Interviewer: What surface does this nanobody cover on its target, an OmpA-OmpF porin of the OOP family from Saprospirales?

Designer: It covers a helix face that mixes charged and hydrophobic side chains, along with a neighboring strand and the loop that follows it. All structures and binding effects here are predictions, with no binder made or tested.

Interviewer: The target sequence is: MLRTLLFLTFLCTCVCAQAQNTISPTDQDYQISIFFGGGSYYIDQEQATRLRDFLDGIPDIKGYEVEVQGHTDDIGNRDYNLRLSDYRTRSVKERLIAYPVPEGAIHLLPLGEDSPSFDNATWKGKLSNRRVDIIFRRVVI

The starting nanobody is: QLQLVESGGGLVQAGGSMRLSCAASRNVNLPYMGWHRQAPGKQRELVAKIIGSFIDYADSVKGRFTISRDNTKNTVYLQMNSLKVEDTAVYYCAAVDLKSNGLYWGQGTQVTVSS

The two are predicted to dock like this:
Amino acid sequence: MLRTLLFLTFLCTCVCAQAQNTISPTDQDYQISIFFGGGSYYIDQEQATRLRDFLDGIPDIKGYEVEVQGHTDDIGNRDYNLRLSDYRTRSVKERLIAYPVPEGAIHLLPLGEDSPSFDNATWKGKLSNRRVDIIFRRVVI
Amino acid sequence: QLQLVESGGGLVQAGGSMRLSCAASRNVNLPYMGWHRQAPGKQRELVAKIIGSFIDYADSVKGRFTISRDNTKNTVYLQMNSLKVEDTAVYYCAAVDLKSNGLYWGQGTQVTVSS
């Protein structure tokens, strides 16, 4: 039962700590998952709204590098799923550029079916693997 | 840890050719290998990538550059023809390793195109 539960804990911690001068800039990531229908790389309005709200919450967003990891479930052959995951990452990239996020900071990782975060033996796990994970990492100088 | 080692860079005259190589320390579970470059004062940009059986190129290099892969040697190549001064950059190999679920970069190799 692996889920992206850390989002809520991370957000709560950030709000509680924002007034302290002793909190150094950290290498903590901001992360969101965007979910897709089977065989689809279309970002529906619900997922688009979730992404927009998430991006609005990132301070100094141009100070980040962004990993866009595309995933699929295990339905279909591996080569098809690698291509589908690539298309999913491109769909997300288009939204990020429009926000805007600098194109040079965006790195696409099409992972296909080969790195499932959820159990493909269950239907819920298959649905949860139809996703893109977007990870913002602070550039350290 | 996956290691990527680039070779083949150097100085070349405009209109010339050069071949870059990138050797990975192990073979398995590399669904993505590719080349990026970074010119002075610019952001790193994709040049070419292999994803499974598919290949994509940046528009600026289509028809001049060819990416290929030798799975028996865990090596990806970038053949660069008709080089322009604008191709001057540090060229980085990149790969996604499914075992660690991570993006890995080489140290980079300088390509300098003189007019």

Numbering is sequential along each chain, without an antibody scheme, and the parent is the best design so far. What does P31I do in CDR1?

Designer: Binder Pro31 rests against target Leu82 on the helix. With isoleucine, predicted binding is greatly reduced. The variant has no reliable placement, so its contacts are unknown, but proline's rigid ring may help shape the loop.

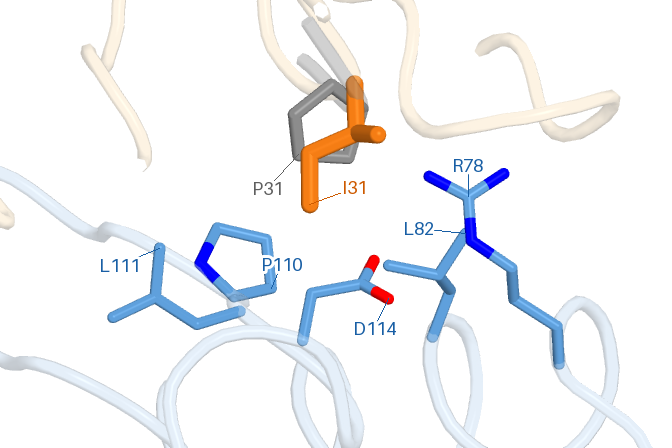
P31I is shown near target Leu82 and Pro110, with the old side chain gray, the new one orange and target residues blue. Each close-up shows one of several predicted models, with close polar atoms joined by dashes; the text goes by what most predictions agree on, which may be fewer bonds.

Interviewer: What about V96Y in CDR3?

Designer: Binder Val96 touches target Leu109 on the strand. The tyrosine variant is predicted to bind more weakly. Its position on the target is uncertain; a large aromatic ring may not fit where the compact valine sits.

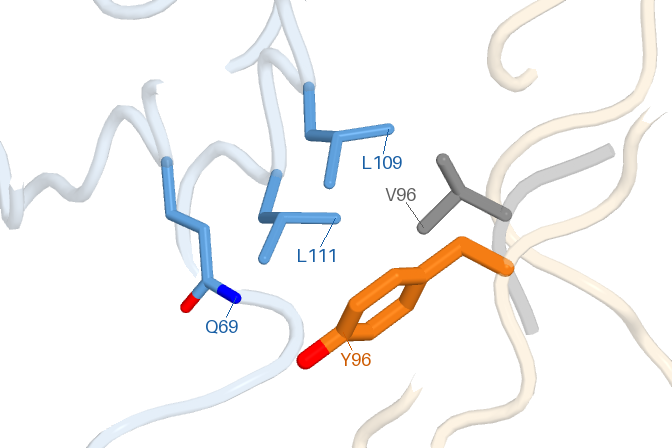
V96Y is shown with target Gln69, Leu109 and Leu111.

Interviewer: And S53K in CDR2?

Designer: Binder Ser53 hydrogen-bonds to target Asp79 through both backbone and side chain. Lysine ranks lower. No dependable arrangement emerges, but its long chain probably cannot reproduce serine's close bonding, despite a charge that complements aspartate.

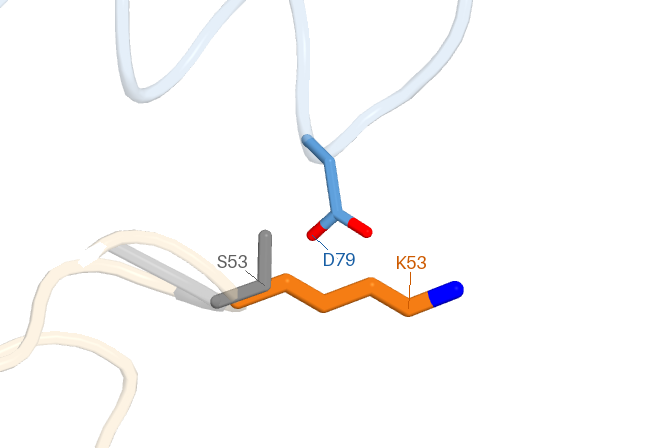
S53K is shown beside target Asp79.

Interviewer: How does N101R fare in CDR3?

Designer: Binder Asn101 lies against target Leu111 and hydrogen-bonds to Ser115 in the same loop. Arginine is predicted to boost binding, and this variant becomes the parent. It contacts target Leu111 and Ser115, and hydrogen-bonds to Ser117 and the Ser115 backbone. Binder Leu98 also gains a backbone bond to target Ser115. The longer reach seems to outweigh having the positive target Arg131 nearby.

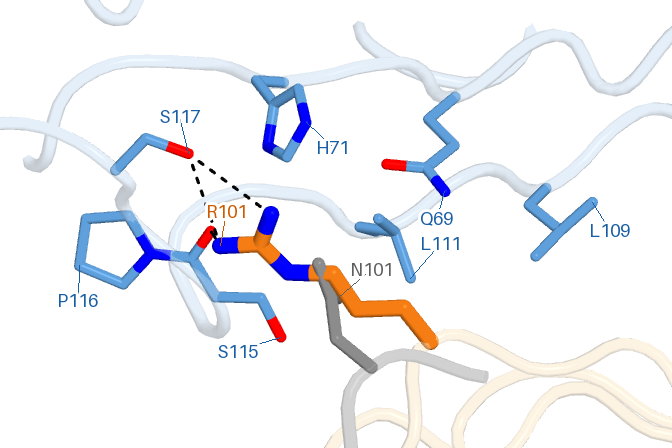
N101R is shown with target Leu111, Ser115 and Ser117.

Interviewer: What happens with L98R, close by?

Designer: Binder Leu98 touches target Leu111 and Asp114, besides making that backbone bond. Predicted binding is reduced with arginine. The bond and the Asp114 contact remain, but no salt bridge forms and the Leu111 contact disappears, which suggests that hydrophobic contact matters here.

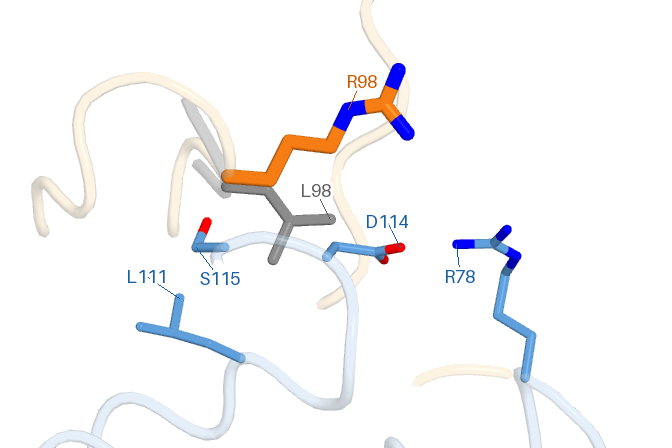
L98R is shown with target Leu111, Asp114 and Ser115.

Interviewer: And I51L in CDR2?

Designer: Binder Ile51 nestles against target Leu82, Asp86 and Pro110. The leucine variant is predicted to bind more tightly and takes over as parent. It touches the same residues, so the contacts alone don't explain the gain. Branching farther from the backbone may give a more comfortable fit.

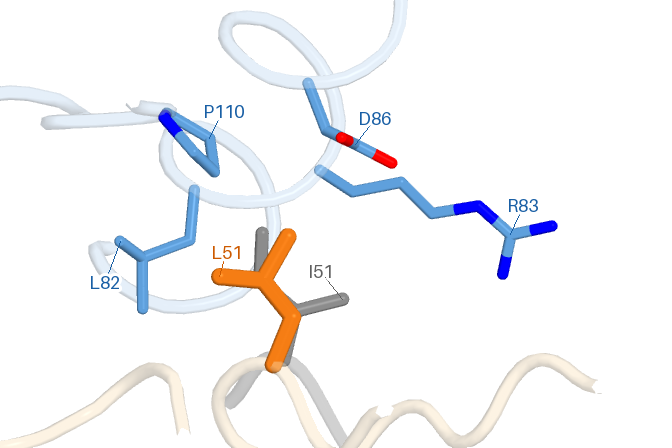
I51L is shown among target Leu82, Asp86 and Pro110.

Interviewer: What comes of combining F54W and R101W?

Designer: Binder Phe54 lies across target Asp79 and Arg83, while binder Arg101 touches target Leu111 and hydrogen-bonds along Ser115, Pro116 and Ser117. The pair is predicted to destabilize the complex severely. Neither tryptophan can be placed with confidence. Extra bulk or the loss of arginine's bonds could be responsible, and this trial cannot separate the substitutions.

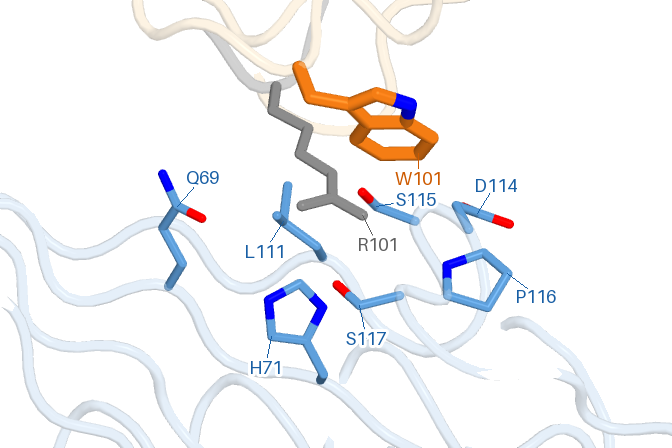
R101W is shown with target Leu111, Ser115, Pro116 and Ser117.

Interviewer: How about L51H?

Designer: Binder Leu51 sits among target Leu82, Asp86 and Pro110. Histidine ranks far lower. There is no trustworthy model of its contacts, but a flat, polar ring plausibly suits this largely hydrophobic spot poorly.

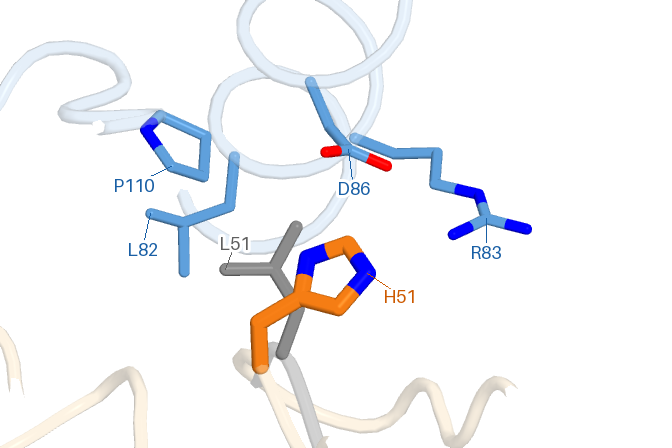
L51H is shown with target Leu82, Asp86 and Pro110.

Interviewer: What do D56T and G102E do together?

Designer: Binder Asp56, in CDR2, forms a salt bridge with target Arg90 while lying near the like-charged Asp86. Binder Gly102, in CDR3, just grazes target Leu109. Predicted binding is sharply reduced, and the binding geometry becomes unclear. Removing the salt bridge could hurt, as could forcing a charge against leucine, so neither substitution takes the blame alone.

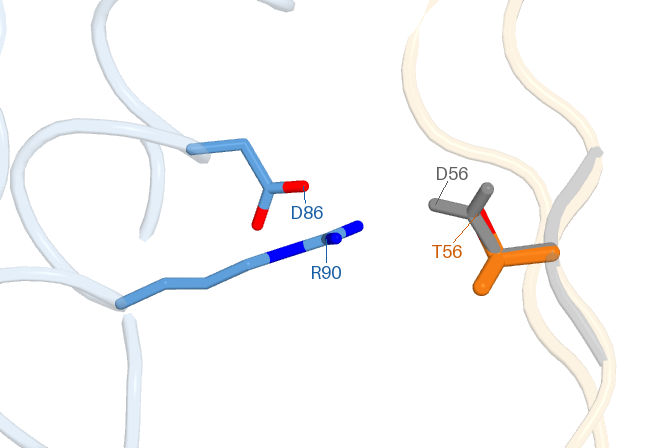
D56T is shown near target Asp86 and Arg90, with the variant laid onto the earlier design's pose.

Interviewer: What does L98V do?

Designer: Binder Leu98 still touches target Leu111 and Asp114, with its backbone bonded to Ser115. Valine is predicted to stabilize the complex and is carried forward. It keeps the side-chain contacts but loses that bond. Binder Lys99 gains a hydrogen bond to the target Asp114 backbone, and binder Arg101 trades its bond to the target Pro116 backbone for one to Ser115. A shorter side chain may let CDR3 settle more favorably.

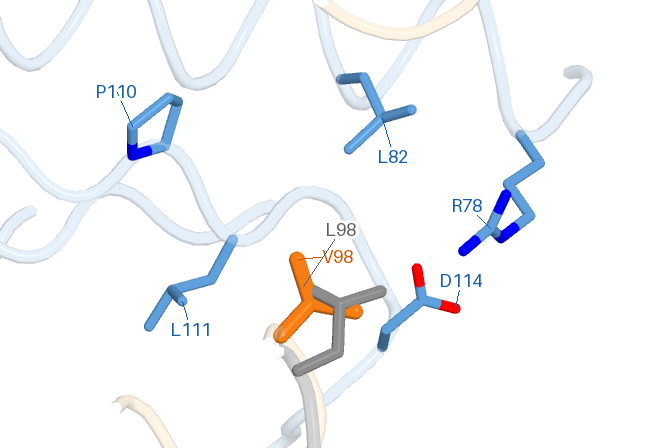
L98V is shown near target Leu111 and Asp114, with the old binder laid onto the new pose.

Interviewer: And N29D in CDR1?

Designer: Binder Asn29 has no consistent contact with the target. Predicted binding is essentially unchanged, so the parent stays. Aspartate makes a salt bridge with target Arg78, but binder Gln43 and Lys99 lose their hydrogen bonds to the backbones of target Gly104 and Asp114, respectively. The gain and losses may cancel.

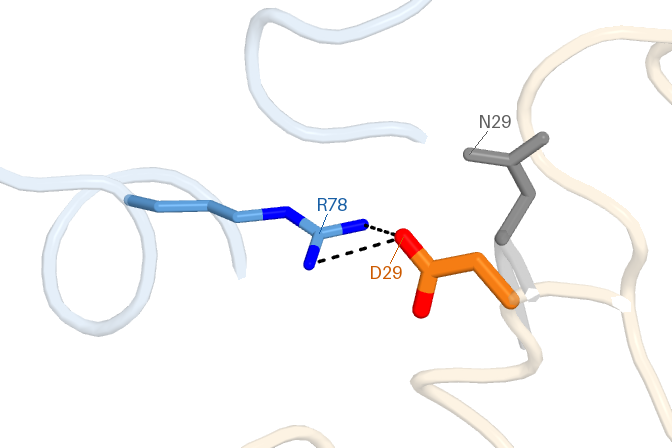
N29D is shown beside target Arg78.

Interviewer: What about G52K with S53R?

Designer: Binder Gly52 brushes target Asp79 and Leu82, and binder Ser53 hydrogen-bonds to that aspartate. This variant is predicted to bind much more weakly. The nanobody shifts: its Lys52 meets target Leu82, but its Arg53 finds no lasting partner. Binder Pro31 leaves target Leu82, and binder Lys99 loses its bond to target Asp114. The long side chains probably crowd this close approach, though their separate effects are unknown.

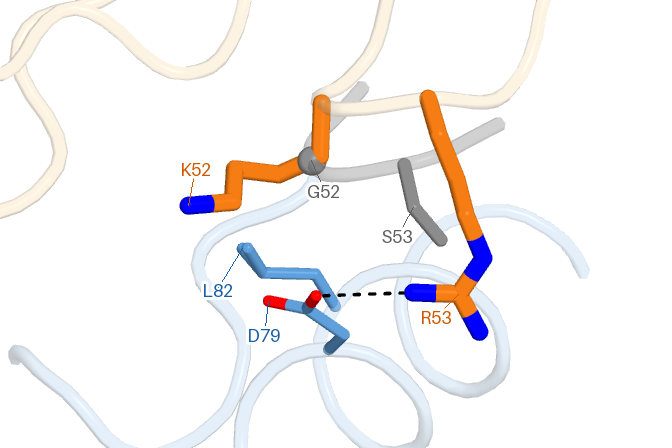
G52K and S53R are shown with target Asp79 and Leu82.

Interviewer: How does R101N compare with the parent?

Designer: Binder Arg101 now touches target Gln69, Leu111 and Ser115, with hydrogen bonds to Ser115 and Ser117. Returning to asparagine is predicted to diminish binding. It retains only the Leu111 contact and a bond to Ser115, supporting the idea that reach along this target loop matters.

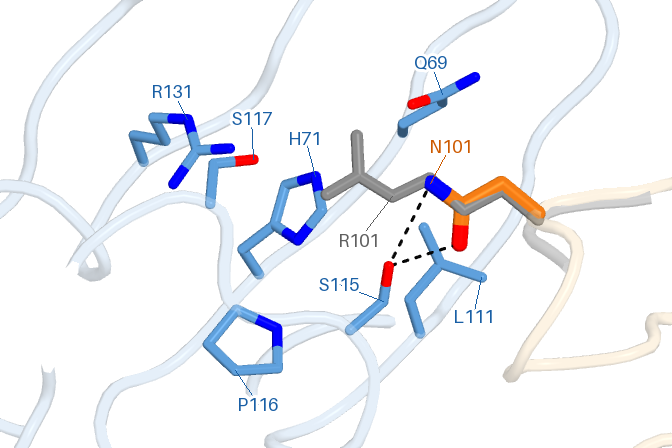
R101N is shown with target Gln69, Leu111, Ser115 and Ser117.

Interviewer: And N29D together with V98T?

Designer: Binder Asn29 lacks a regular partner, while binder Val98 rests on target Leu111 and Asp114. Predicted binding is improved, and both substitutions enter the parent. Asp29 pairs with target Arg78. Thr98 keeps valine's contacts, hydrogen-bonds to target Asp114 and restores the backbone bond to target Ser115, although binder Lys99 loses its bond to Asp114. Since N29D alone makes little difference, threonine's valine-like shape with an added hydroxyl is the likelier cause, possibly helped by the salt bridge.

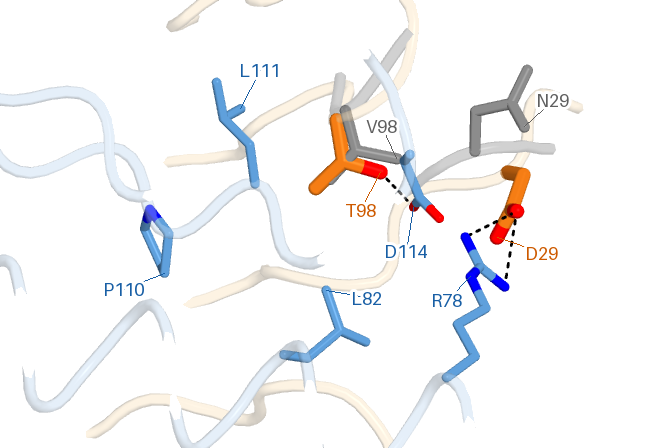
V98T and N29D are shown with target Arg78, Leu111 and Asp114.

Interviewer: What is the effect of L51F?

Designer: Binder Leu51 contacts target Leu82, Asp86 and Pro110. Phenylalanine ranks lower. Its ring keeps Leu82 and Asp86 but exchanges Pro110 for target Arg83, and binder Val96 loses touch with target Leu109. The larger group may lift the binder off the strand.

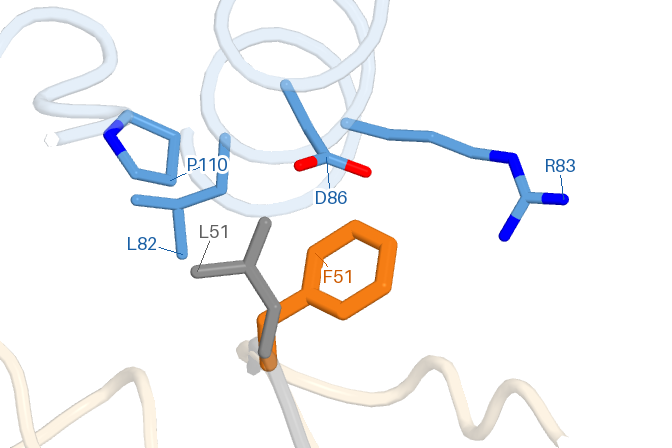
L51F is shown with target Leu82, Arg83, Asp86 and Pro110.

Interviewer: And G52Y?

Designer: Binder Gly52 makes only glancing contact with target Asp79 and Leu82. Tyrosine is predicted to diminish binding greatly. No convincing bound arrangement results. There may be too little room, or the turn may need a backbone shape that favors glycine.

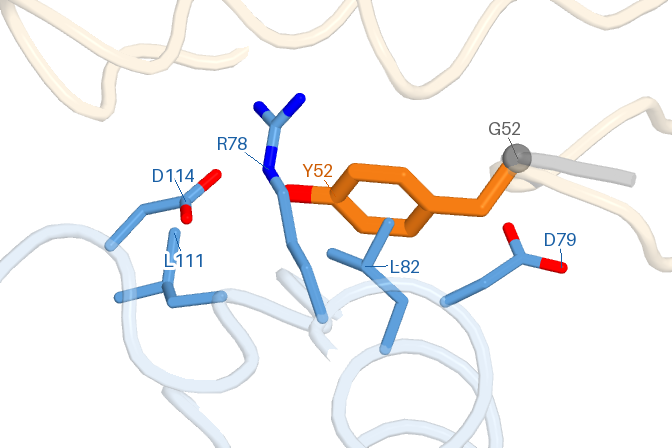
G52Y is shown near target Asp79 and Leu82, with the variant laid onto the earlier design's pose.

Interviewer: What happens with S53N?

Designer: Binder Ser53 holds target Asp79 through backbone and side-chain hydrogen bonds. Predicted binding is about the same with asparagine, and serine stays. Asparagine loses the backbone bond but lies against Asp79 and still hydrogen-bonds to it, so another small, neutral donor appears acceptable.

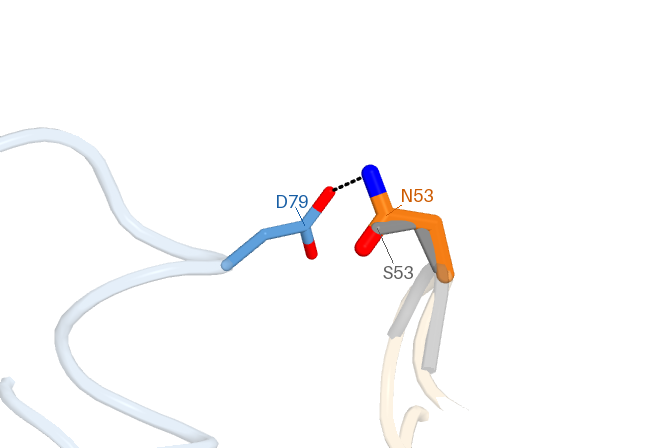
S53N is shown beside target Asp79.

Interviewer: How do L51Y and G52R fare together?

Designer: Binder Leu51 fits against target Leu82, Asp86 and Pro110, while binder Gly52 skims target Asp79 and Leu82. The combination ranks far lower. Its contacts cannot be assigned reliably. Crowding would agree with the other large side chains tried at these positions, but either substitution could be responsible.

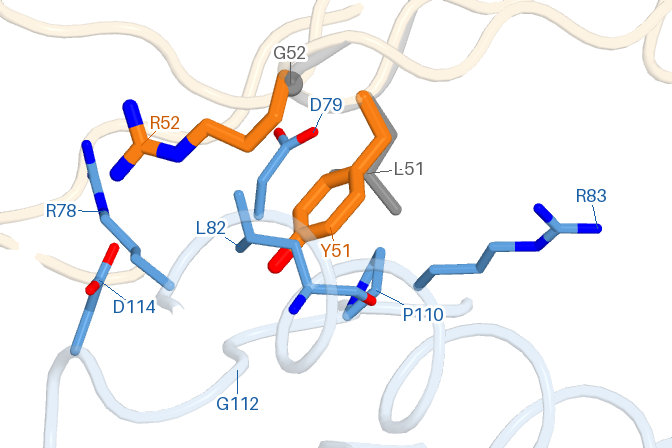
L51Y and G52R are shown near target Asp79, Leu82 and Pro110, with the variant laid onto the earlier design's pose.

Interviewer: Which design ranks highest overall?

Designer: The one carrying N29D, I51L, L98T and N101R relative to the start. It is predicted to bind far more tightly than the starting nanobody, and its interface is modelled with confidence.

Its sequence is: QLQLVESGGGLVQAGGSMRLSCAASRNVDLPYMGWHRQAPGKQRELVAKILGSFIDYADSVKGRFTISRDNTKNTVYLQMNSLKVEDTAVYYCAAVDTKSRGLYWGQGTQVTVSS

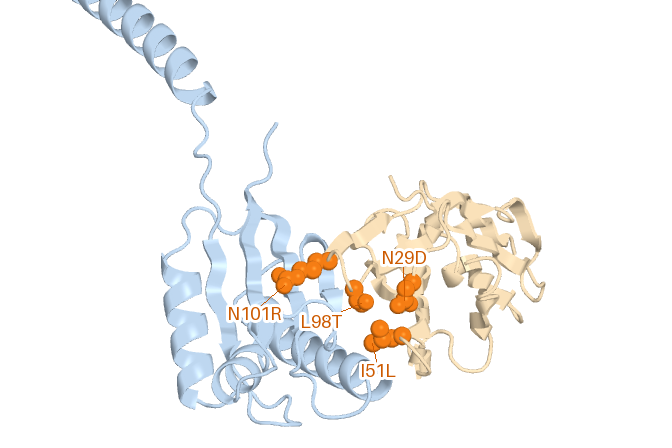
The whole final complex is shown with the target pale blue, the binder pale orange and the side chains that differ from the start as orange spheres.

Interviewer: So what does this target want from a binder?

Designer: Against the helix, the predictions favor a close, compact fit. That means leucine at binder position 51, meeting target Leu82, Asp86 and Pro110, with Pro31 and Gly52 retained in the binder. Position 53 takes a small hydrogen-bonding residue, serine or asparagine, facing target Asp79.

Along the target loop, they favor a short, branched side chain at binder position 98, particularly threonine, which touches target Leu111 while bonding to Asp114. Arginine at binder position 101 supplies the reach to bond with target Ser115 and Ser117.

Other modelled contacts support these, though most are not probed singly. Binder Val96 and Leu103 cover the strand around target Leu109, binder Tyr32 meets target Pro110, and binder Phe54 lies on the helix. Binder Asp29, Lys49 and Asp56 pair with target Arg78, Asp86 and Arg90, respectively.

The predictions argue against aromatic rings at binder positions 51, 52 and 96, and against long, positive side chains at 53 and 98, even though a target aspartate lies beside each. On this surface, they favor fitting the available space over simply adding an opposite charge.